# Fitting a minibinder to a DUF6285 protein from Azospirillaceae

The chosen site on this DUF6285 domain-containing protein from Azospirillaceae posed a problem of mixed chemistry. Its helices presented a leucine-rich patch bordered by acidic and basic side chains, so a binder had to cover nonpolar surface without stranding the charges around it. All structures and binding effects described here came from computation rather than experiment.

Target sequence: MTPELPDAGNLLETALNSLRTDLLPYLPDHARYTGLMVANALSIALRDLRAEPARAEMEAAMTRLIGRNDATTLCRAIQAGRFDAPDHDSALRLNLLLITKARLSINNPKALG

Starting binder, 90 residues: MKLDDLFKEKGFKSMSRPIYFKALLLVEAISNNNFGSPKVTVSFTDEKGRKVIVEFDKEKNKVRIILKNGDKEISVEMPYEEFKKELGLI

Structure prediction before any mutation:
Amino acid sequence: MTPELPDAGNLLETALNSLRTDLLPYLPDHARYTGLMVANALSIALRDLRAEPARAEMEAAMTRLIGRNDATTLCRAIQAGRFDAPDHDSALRLNLLLITKARLSINNPKALG
Amino acid sequence: MKLDDLFKEKGFKSMSRPIYFKALLLVEAISNNNFGSPKVTVSFTDEKGRKVIVEFDKEKNKVRIILKNGDKEISVEMPYEEFKKELGLI
Repeated sequence: MTPELPDAGNLLETALNSLRTDLLPYLPDHARYTGLMVANALSIALRDLRAEPARAEMEAAMTRLIGRNDATTLCRAIQAGRFDAPDHDSALRLNLLLITKARLSINNPKALG
Repeated sequence: MKLDDLFKEKGFKSMSRPIYFKALLLVEAISNNNFGSPKVTVSFTDEKGRKVIVEFDKEKNKVRIILKNGDKEISVEMPYEEFKKELGLI
């Protein structure tokens, strides 16, 4: 079900896409640098706006696995076999997937489709 | 999961934790491949000397998973979008 109200992220993404597609190619030379700076600022604001929920989910997933938010410790724990018992396999897979989705949503959202 | 079934049939349990972990890391590496390297590869050797190689071929848009155990080698290849579905990312 689609949200009834546009959120700030959707508004920023629409503005950025419109700027890149409909405005930037047609700017006179003296305005082109300013247009690029505006596009960059919108891109940074959009990533910052969307990063907080994703970071929270990633932190929750790490905390469920090892009791703290530390990717290096999680990697070492996996390699040391901490999660090798059959009862732990599904929880590890689920939380690794959640961490990866959160990281992609921040850094490369198009990878999620 | 198709990958889990294939590895189970070949005598490997459900996709081992290093394999699944490296497969997810490969997706991130592919997503960060801003300079367009034709292949992106991640690998791991476990404590028993078994080697896992997961590689992406950009031109074919396919992922290949290779397991090496001594002289024996098993591989699975699939389209990148199917690979992401198998991991649960899409």

In the starting model, the binder's second helix laid Tyr20, Phe21 and Leu24 across a target surface centred on Leu96. On either side, binder Arg17 paired with target Asp84 and Asp89, and binder Glu28 with target Arg103. Each mutant carried one replacement and was compared with the current lead, initially this design.

## 1. Proline 18 to arginine

Changing proline 18 to arginine was predicted to improve binding. Proline, in the binder's second helix, had made no lasting contact, whereas arginine formed a salt bridge with target Asp84 and a hydrogen bond to the backbone of Gln79. These plausibly outweighed the loss of a backbone hydrogen bond between binder Met15 and target Arg93. The mutant became the current lead.

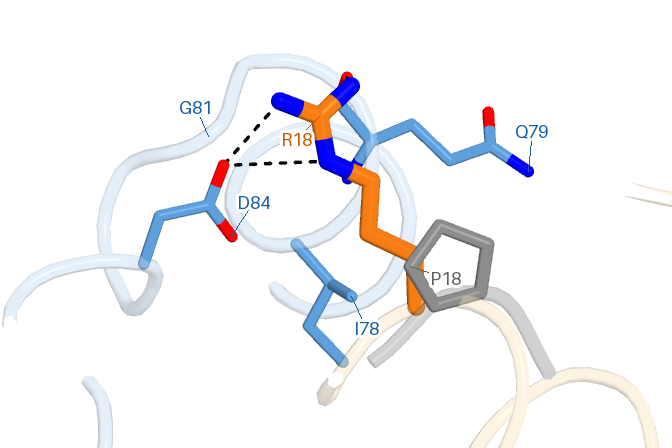
Proline 18 to arginine beside Ile78, Gln79, Gly81 and Asp84, with the old side chain gray, the new one orange and target residues blue. Dashes in these pictures mark polar contacts in a single prediction; the description keeps to bonds found in a majority of the models.

## 2. Aspartate 4 to glutamate

Predicted affinity was essentially unchanged when aspartate 4 became glutamate. In the first helix, aspartate had formed a salt bridge with target Arg93, which the longer acid did not maintain. That pairing apparently contributed little, and the lead kept aspartate.

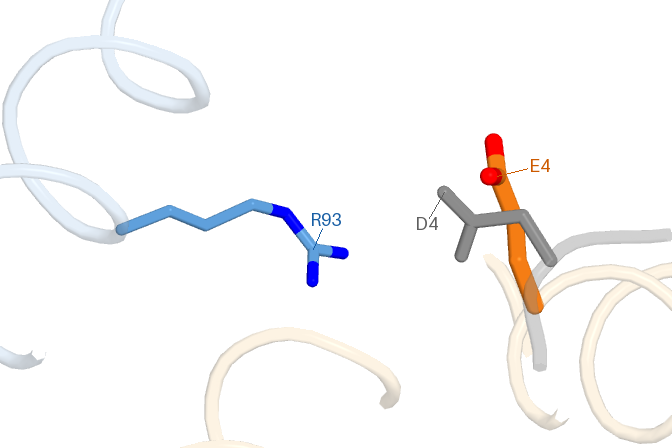
Aspartate 4 to glutamate, with target Arg93.

## 3. Leucine 87 to tyrosine

Leucine 87 to tyrosine was predicted to destabilize the complex severely. This third-helix leucine had only grazed target Leu97, yet the mutant could not be placed reliably on the target. So slight a contact did not explain the result, although a larger, more polar ring might have disturbed the binder's own packing. Leucine stayed.

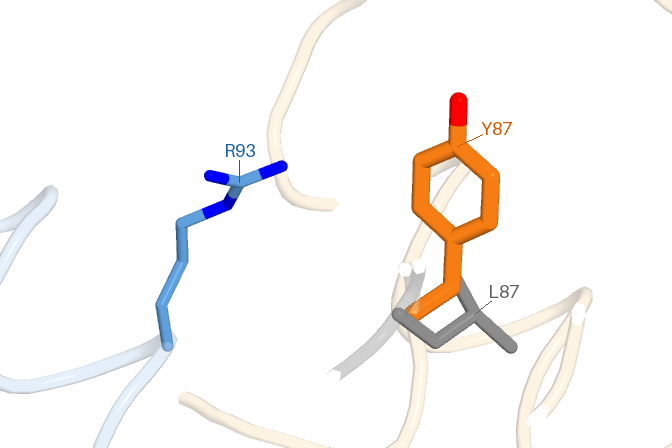
Leucine 87 to tyrosine, overlaid on the earlier design's pose, with target Arg93.

## 4. Asparagine 34 to methionine

The asparagine 34 to methionine mutant outperformed the current lead in silico. Asparagine, in the loop after the second helix, had no persistent partner. Methionine rested against target Met37 and Asn40, and neighbouring binder Phe35 gained contact with target Tyr33. A flexible, nonpolar side chain seemed to extend the interface onto another part of the target, and the replacement was carried forward.

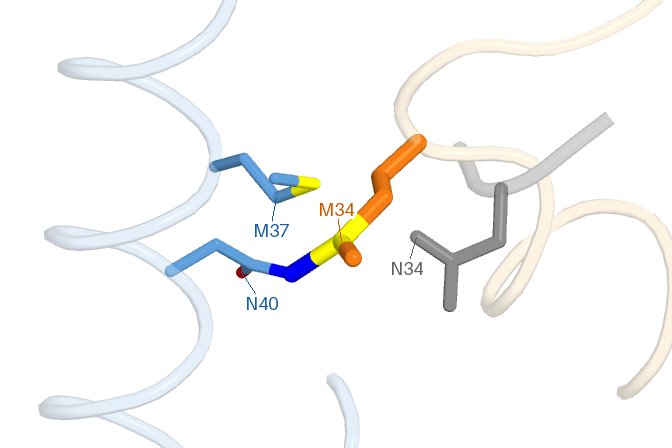
Asparagine 34 to methionine near target Met37 and Asn40, with the old binder overlaid on the new pose.

## 5. Serine 31 to histidine

With serine 31 changed to histidine, the binder was predicted to bind far worse. Serine, late in the second helix, had nestled against target Asn108 and made a backbone hydrogen bond with it. Histidine kept neither interaction, and the binder shifted, losing contacts from its Tyr20 to target Arg93 and Leu96 and from its Arg17 to target Asp89. The ring was probably too large for this close approach, and serine was retained.

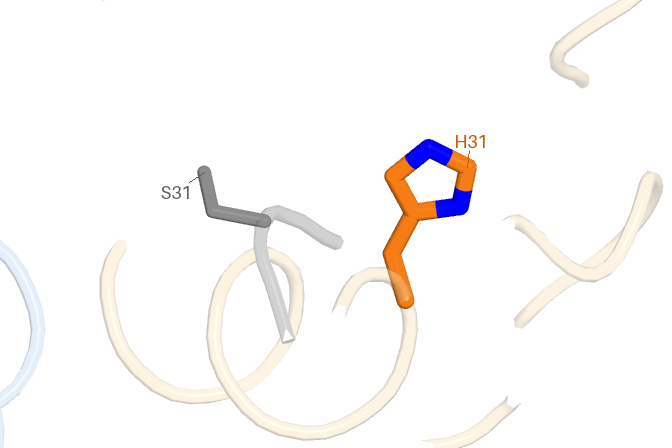
Serine 31 to histidine, with the old binder overlaid on the new pose and no target residue near enough to draw.

## 6. Leucine 24 to phenylalanine

Predicted affinity was much lower for leucine 24 to phenylalanine. From the middle of the second helix, leucine had fitted against target Leu96, Leu97 and Thr100. The mutant yielded no trustworthy bound arrangement and was dropped. Both side chains are hydrophobic, so the likely difficulty was shape, with a broad, rigid ring unable to occupy the space of a branched chain.

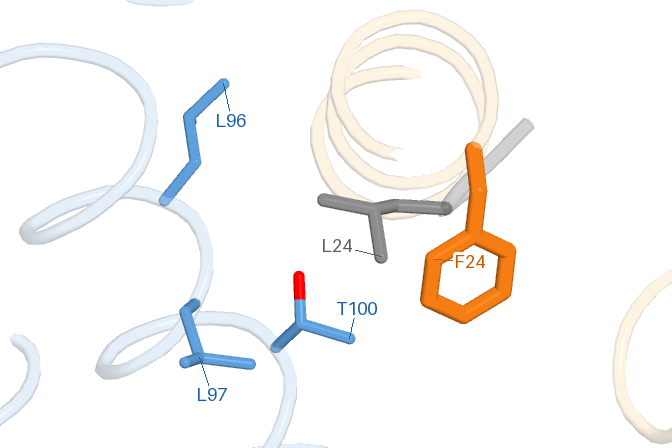
Leucine 24 to phenylalanine, with target Leu96, Leu97 and Thr100.

## 7. Arginine 18 to serine

Arginine 18 to serine was predicted to impair binding sharply. Serine lacked the charge and reach that had engaged target Asp84 and the Gln79 backbone, and the modelled placement became uncertain. Those losses were perhaps only part of the cause, since the starting design had docked with a proline here that made neither interaction. Arginine remained in the lead.

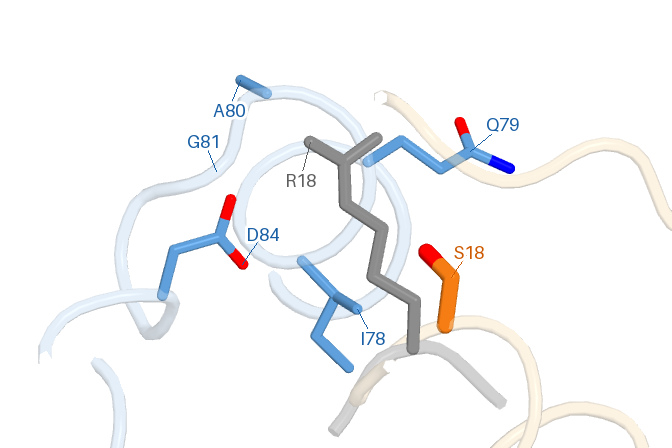
Arginine 18 to serine beside target Ile78, Gln79, Ala80, Gly81 and Asp84.

## 8. Phenylalanine 44 to histidine

The phenylalanine 44 to histidine mutant underperformed by a wide margin in silico and was set aside. Neither residue, on the binder's first strand, held any contact with the target, although binder Phe35 lost its contact with target Tyr33. The interface offered little explanation for so large an effect. A polar ring may have weakened the fold supporting the binding surface.

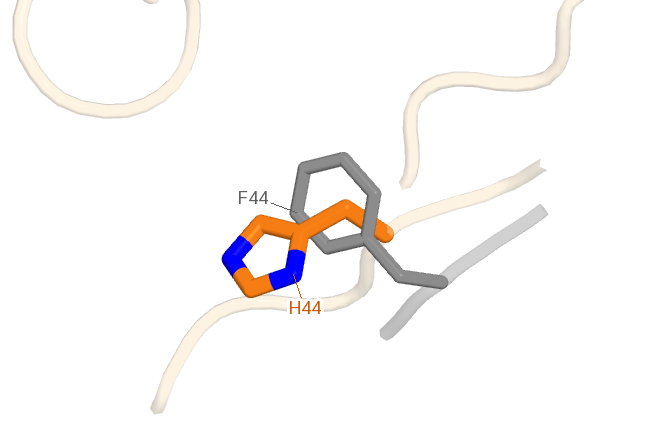
Phenylalanine 44 to histidine, with the old binder overlaid on the new pose and no target residue within drawing range.

## 9. Arginine 17 to glycine

Replacing arginine 17 with glycine was predicted to stabilize the complex. Near the start of the second helix, arginine had hydrogen-bonded to the backbone of target Phe83 and Asp84, leaned on His88, Asp89 and Leu92, and formed a salt bridge with Asp89. Glycine merely brushed Asp89 and Leu92, and binder Phe35 lost touch with target Tyr33.

However, binder Ser16 gained a hydrogen bond to target Asp89. Removing the long side chain may have let this end of the helix settle more comfortably, suggesting that arginine's contacts had come at a cost. This mutant became the current lead.

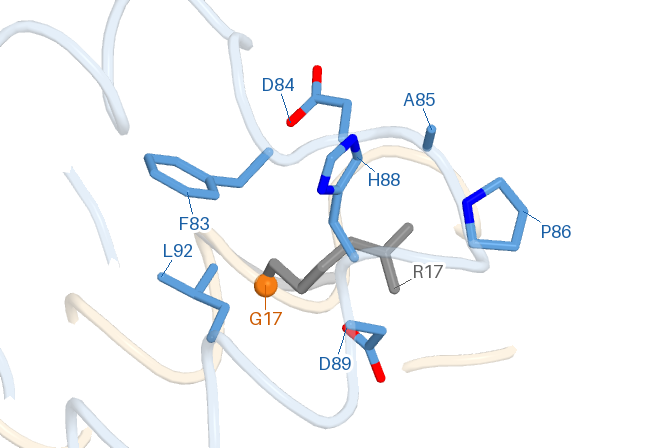
Arginine 17 to glycine among target residues including Phe83, Asp84, His88, Asp89 and Leu92.

## 10. Tyrosine 20 to arginine

Tyrosine 20 to arginine gave a far lower predicted affinity. The second-helix tyrosine had covered target Arg93 and Leu96. Arginine still touched Arg93, but brought like charges together and left Leu96, a probable double penalty. Binder Phe7, Ser16 and Ser31 also lost contacts with target Arg93, Asp89 and Asn108, respectively. A new contact between binder Glu28 and target Leu104 did not compensate, and tyrosine was kept.

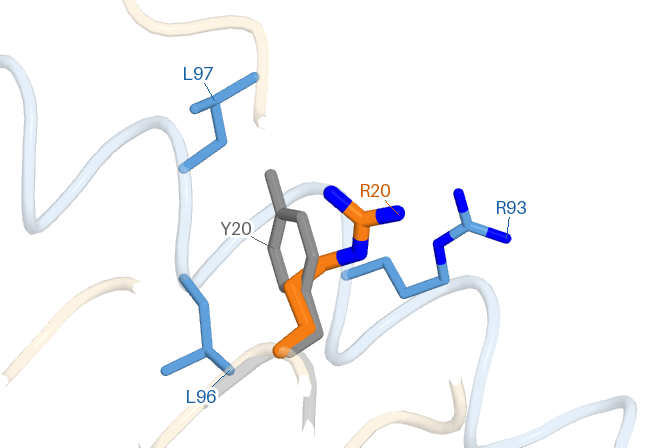
Tyrosine 20 to arginine, with target Arg93, Leu96 and Leu97.

## 11. Aspartate 4 to tyrosine

Aspartate 4 to tyrosine performed about as well as the current lead in silico. By this stage, aspartate no longer held a target partner. Tyrosine lay against target Arg93, as aromatic rings often do with arginine, but the added contact brought no evident benefit and was not adopted.

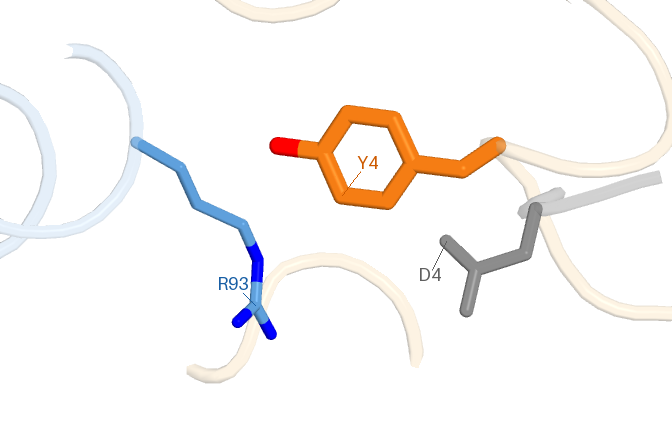
Aspartate 4 to tyrosine, with target Arg93.

## 12. Serine 14 to aspartate

Changing serine 14 to aspartate left predicted binding about the same. Both residues, in the loop before the second helix, only skimmed target Asp84, perhaps too loosely for repulsion between the acids to matter. Binder Phe7 lost its contact with target Arg93 at no apparent cost. The lead was unchanged.

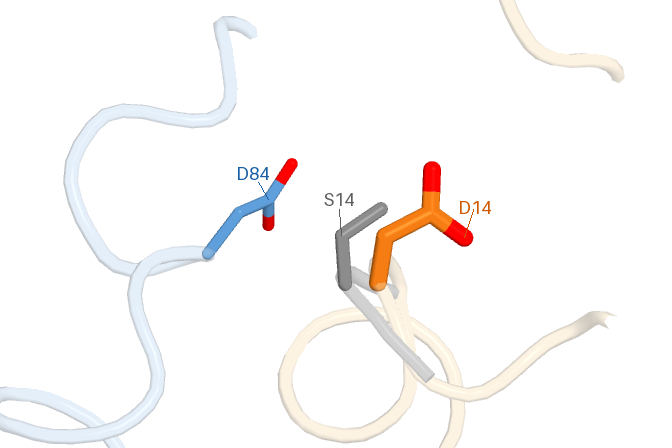
Serine 14 to aspartate near target Asp84.

## 13. Serine 14 to glycine

Serine 14 to glycine was predicted to neither help nor hinder appreciably. The glancing contact with target Asp84 persisted, and binder Glu28 picked up target Leu104. Together with the aspartate mutant, this suggested that the serine hydroxyl mattered little, though it stayed in the lead.

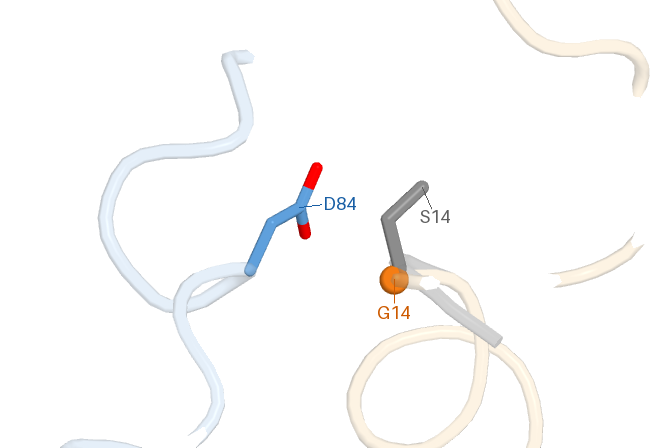
Serine 14 to glycine near target Asp84.

## 14. Leucine 24 to proline

The leucine 24 to proline mutant was predicted to bind worse and was not kept. Proline retained target Thr100 but no longer reached Leu96 or Leu97. Binder Ser14, Tyr20 and Phe21 gained contacts, while Phe7, Arg18 and Glu28 lost some, including the hydrogen bond from Arg18 to the target's Gln79 backbone. Proline probably underfilled the site and strained the helix, which, alongside the phenylalanine result, pointed to a need for leucine's shape.

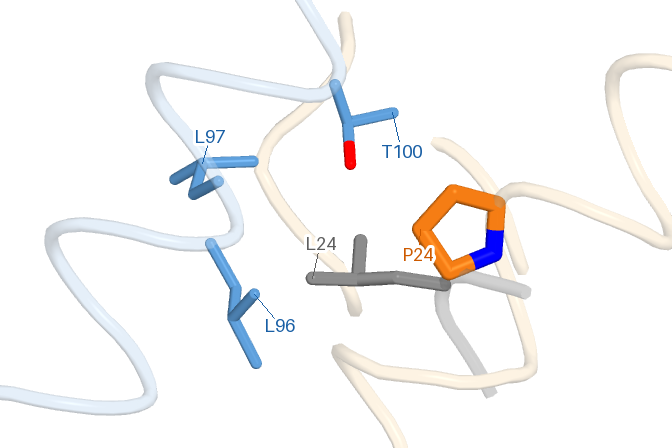
Leucine 24 to proline, with target Leu96, Leu97 and Thr100.

## 15. Glutamate 28 to aspartate

Shortening glutamate 28 to aspartate was predicted to impair binding. This second-helix position kept its salt bridge with target Arg103 but lost contact with Thr100. Glutamate's extra methylene apparently supplied useful packing on the way to its charged partner, so the lead retained it.

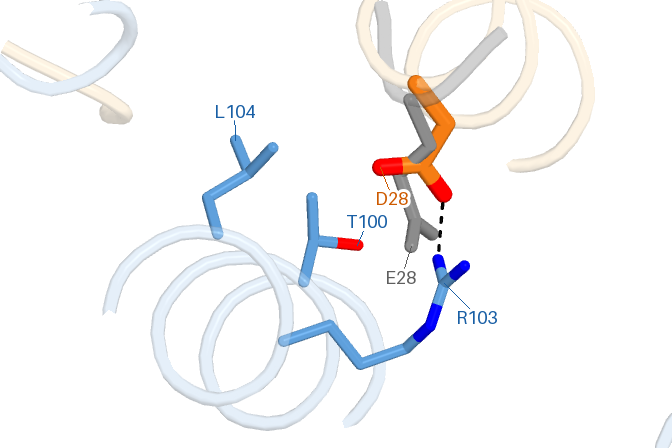
Glutamate 28 to aspartate, with target Thr100, Arg103 and Leu104.

## 16. Serine 16 to arginine

Predicted affinity held roughly level for serine 16 to arginine. At the start of the second helix, a salt bridge with target Asp89 took the place of serine's hydrogen bond. The costs of desolvating and ordering a long, charged side chain may have cancelled any gain, and serine stayed.

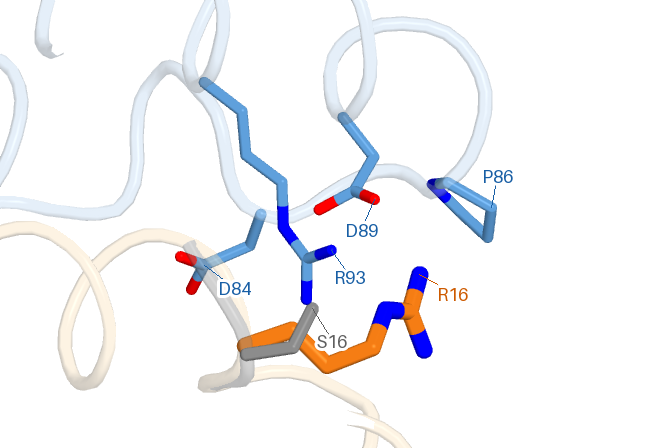
Serine 16 to arginine, with target Asp84, Pro86, Asp89 and Arg93.

## 17. Glycine 17 to tyrosine

Glycine 17 to tyrosine underperformed in silico and was discarded. Where glycine had scarcely met the target, tyrosine contacted Ile78, Phe83, Asp84 and Leu92 and hydrogen-bonded to Asp84 and the Ile78 backbone. Binder Glu28 gained target Leu104, but binder Phe7 lost target Arg93, and the hydrogen bond from binder Ser16 to target Asp89 disappeared. As with arginine, bulk here seemed to hinder the seating of the helix despite adding contacts.

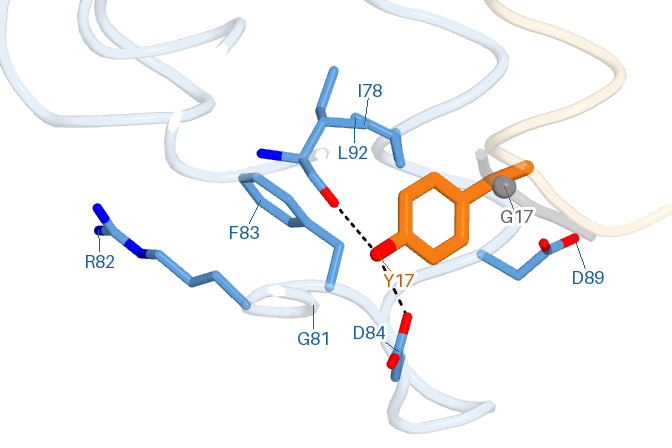
Glycine 17 to tyrosine among target residues including Ile78, Phe83, Asp84, Asp89 and Leu92.

## 18. Aspartate 4 to glutamine

Aspartate 4 to glutamine made no clear difference to predicted binding and was not adopted. Aspartate had lacked a partner, and glutamine made only marginal contact with target Arg93. Acidic, aromatic and neutral polar replacements had all behaved alike, suggesting a peripheral position.

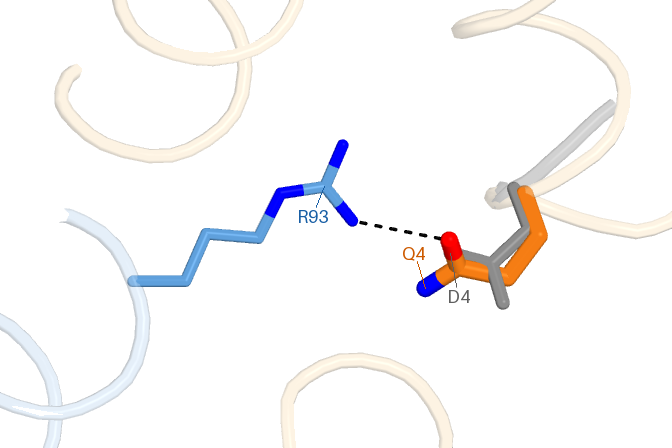
Aspartate 4 to glutamine, with target Arg93.

## What the predictions favored

The best design came from mutant 9 and combined proline 18 to arginine, asparagine 34 to methionine and arginine 17 to glycine. It was predicted to bind far better than the starting design, with a confidently modelled interface.

Final binder: MKLDDLFKEKGFKSMSGRIYFKALLLVEAISNNMFGSPKVTVSFTDEKGRKVIVEFDKEKNKVRIILKNGDKEISVEMPYEEFKKELGLI

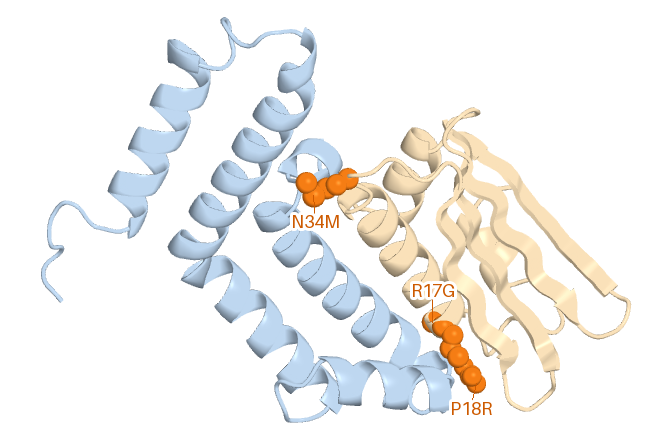
The whole final complex, with the target pale blue, the binder pale orange and side chains that differ from the start shown as orange spheres.

The predictions favored a closely fitted second helix, with leucine at binder position 24 against target Leu96, Leu97 and Thr100, and tyrosine at 20 over Arg93 and Leu96. Flanking charges did best with enough reach: arginine at 18 for target Asp84 and the Gln79 backbone, and glutamate at 28 for Arg103 and Thr100. Small residues were preferred near the helix ends, with glycine at 17 and serine at 31, while either serine or arginine at 16 could engage target Asp89.

Methionine was favored at binder position 34, although in the final model it made a backbone hydrogen bond to target Tyr33 and left Met37 to binder Phe35, so its exact role was uncertain. Binder Phe21 against target Cys75, Ile78 and Leu96 also carried part of the interface, as did Phe7, Lys84 and the tail from Gly88 to Ile90, but none of these was varied.

Binder positions 4 and 14 tolerated every replacement tried. The predictions argued against bulk at 17 or 31, positive charge at 20, phenylalanine or proline at 24, shorter side chains at 18 or 28, and polar rings in place of Phe44 or Leu87, which may have supported the binder's own fold.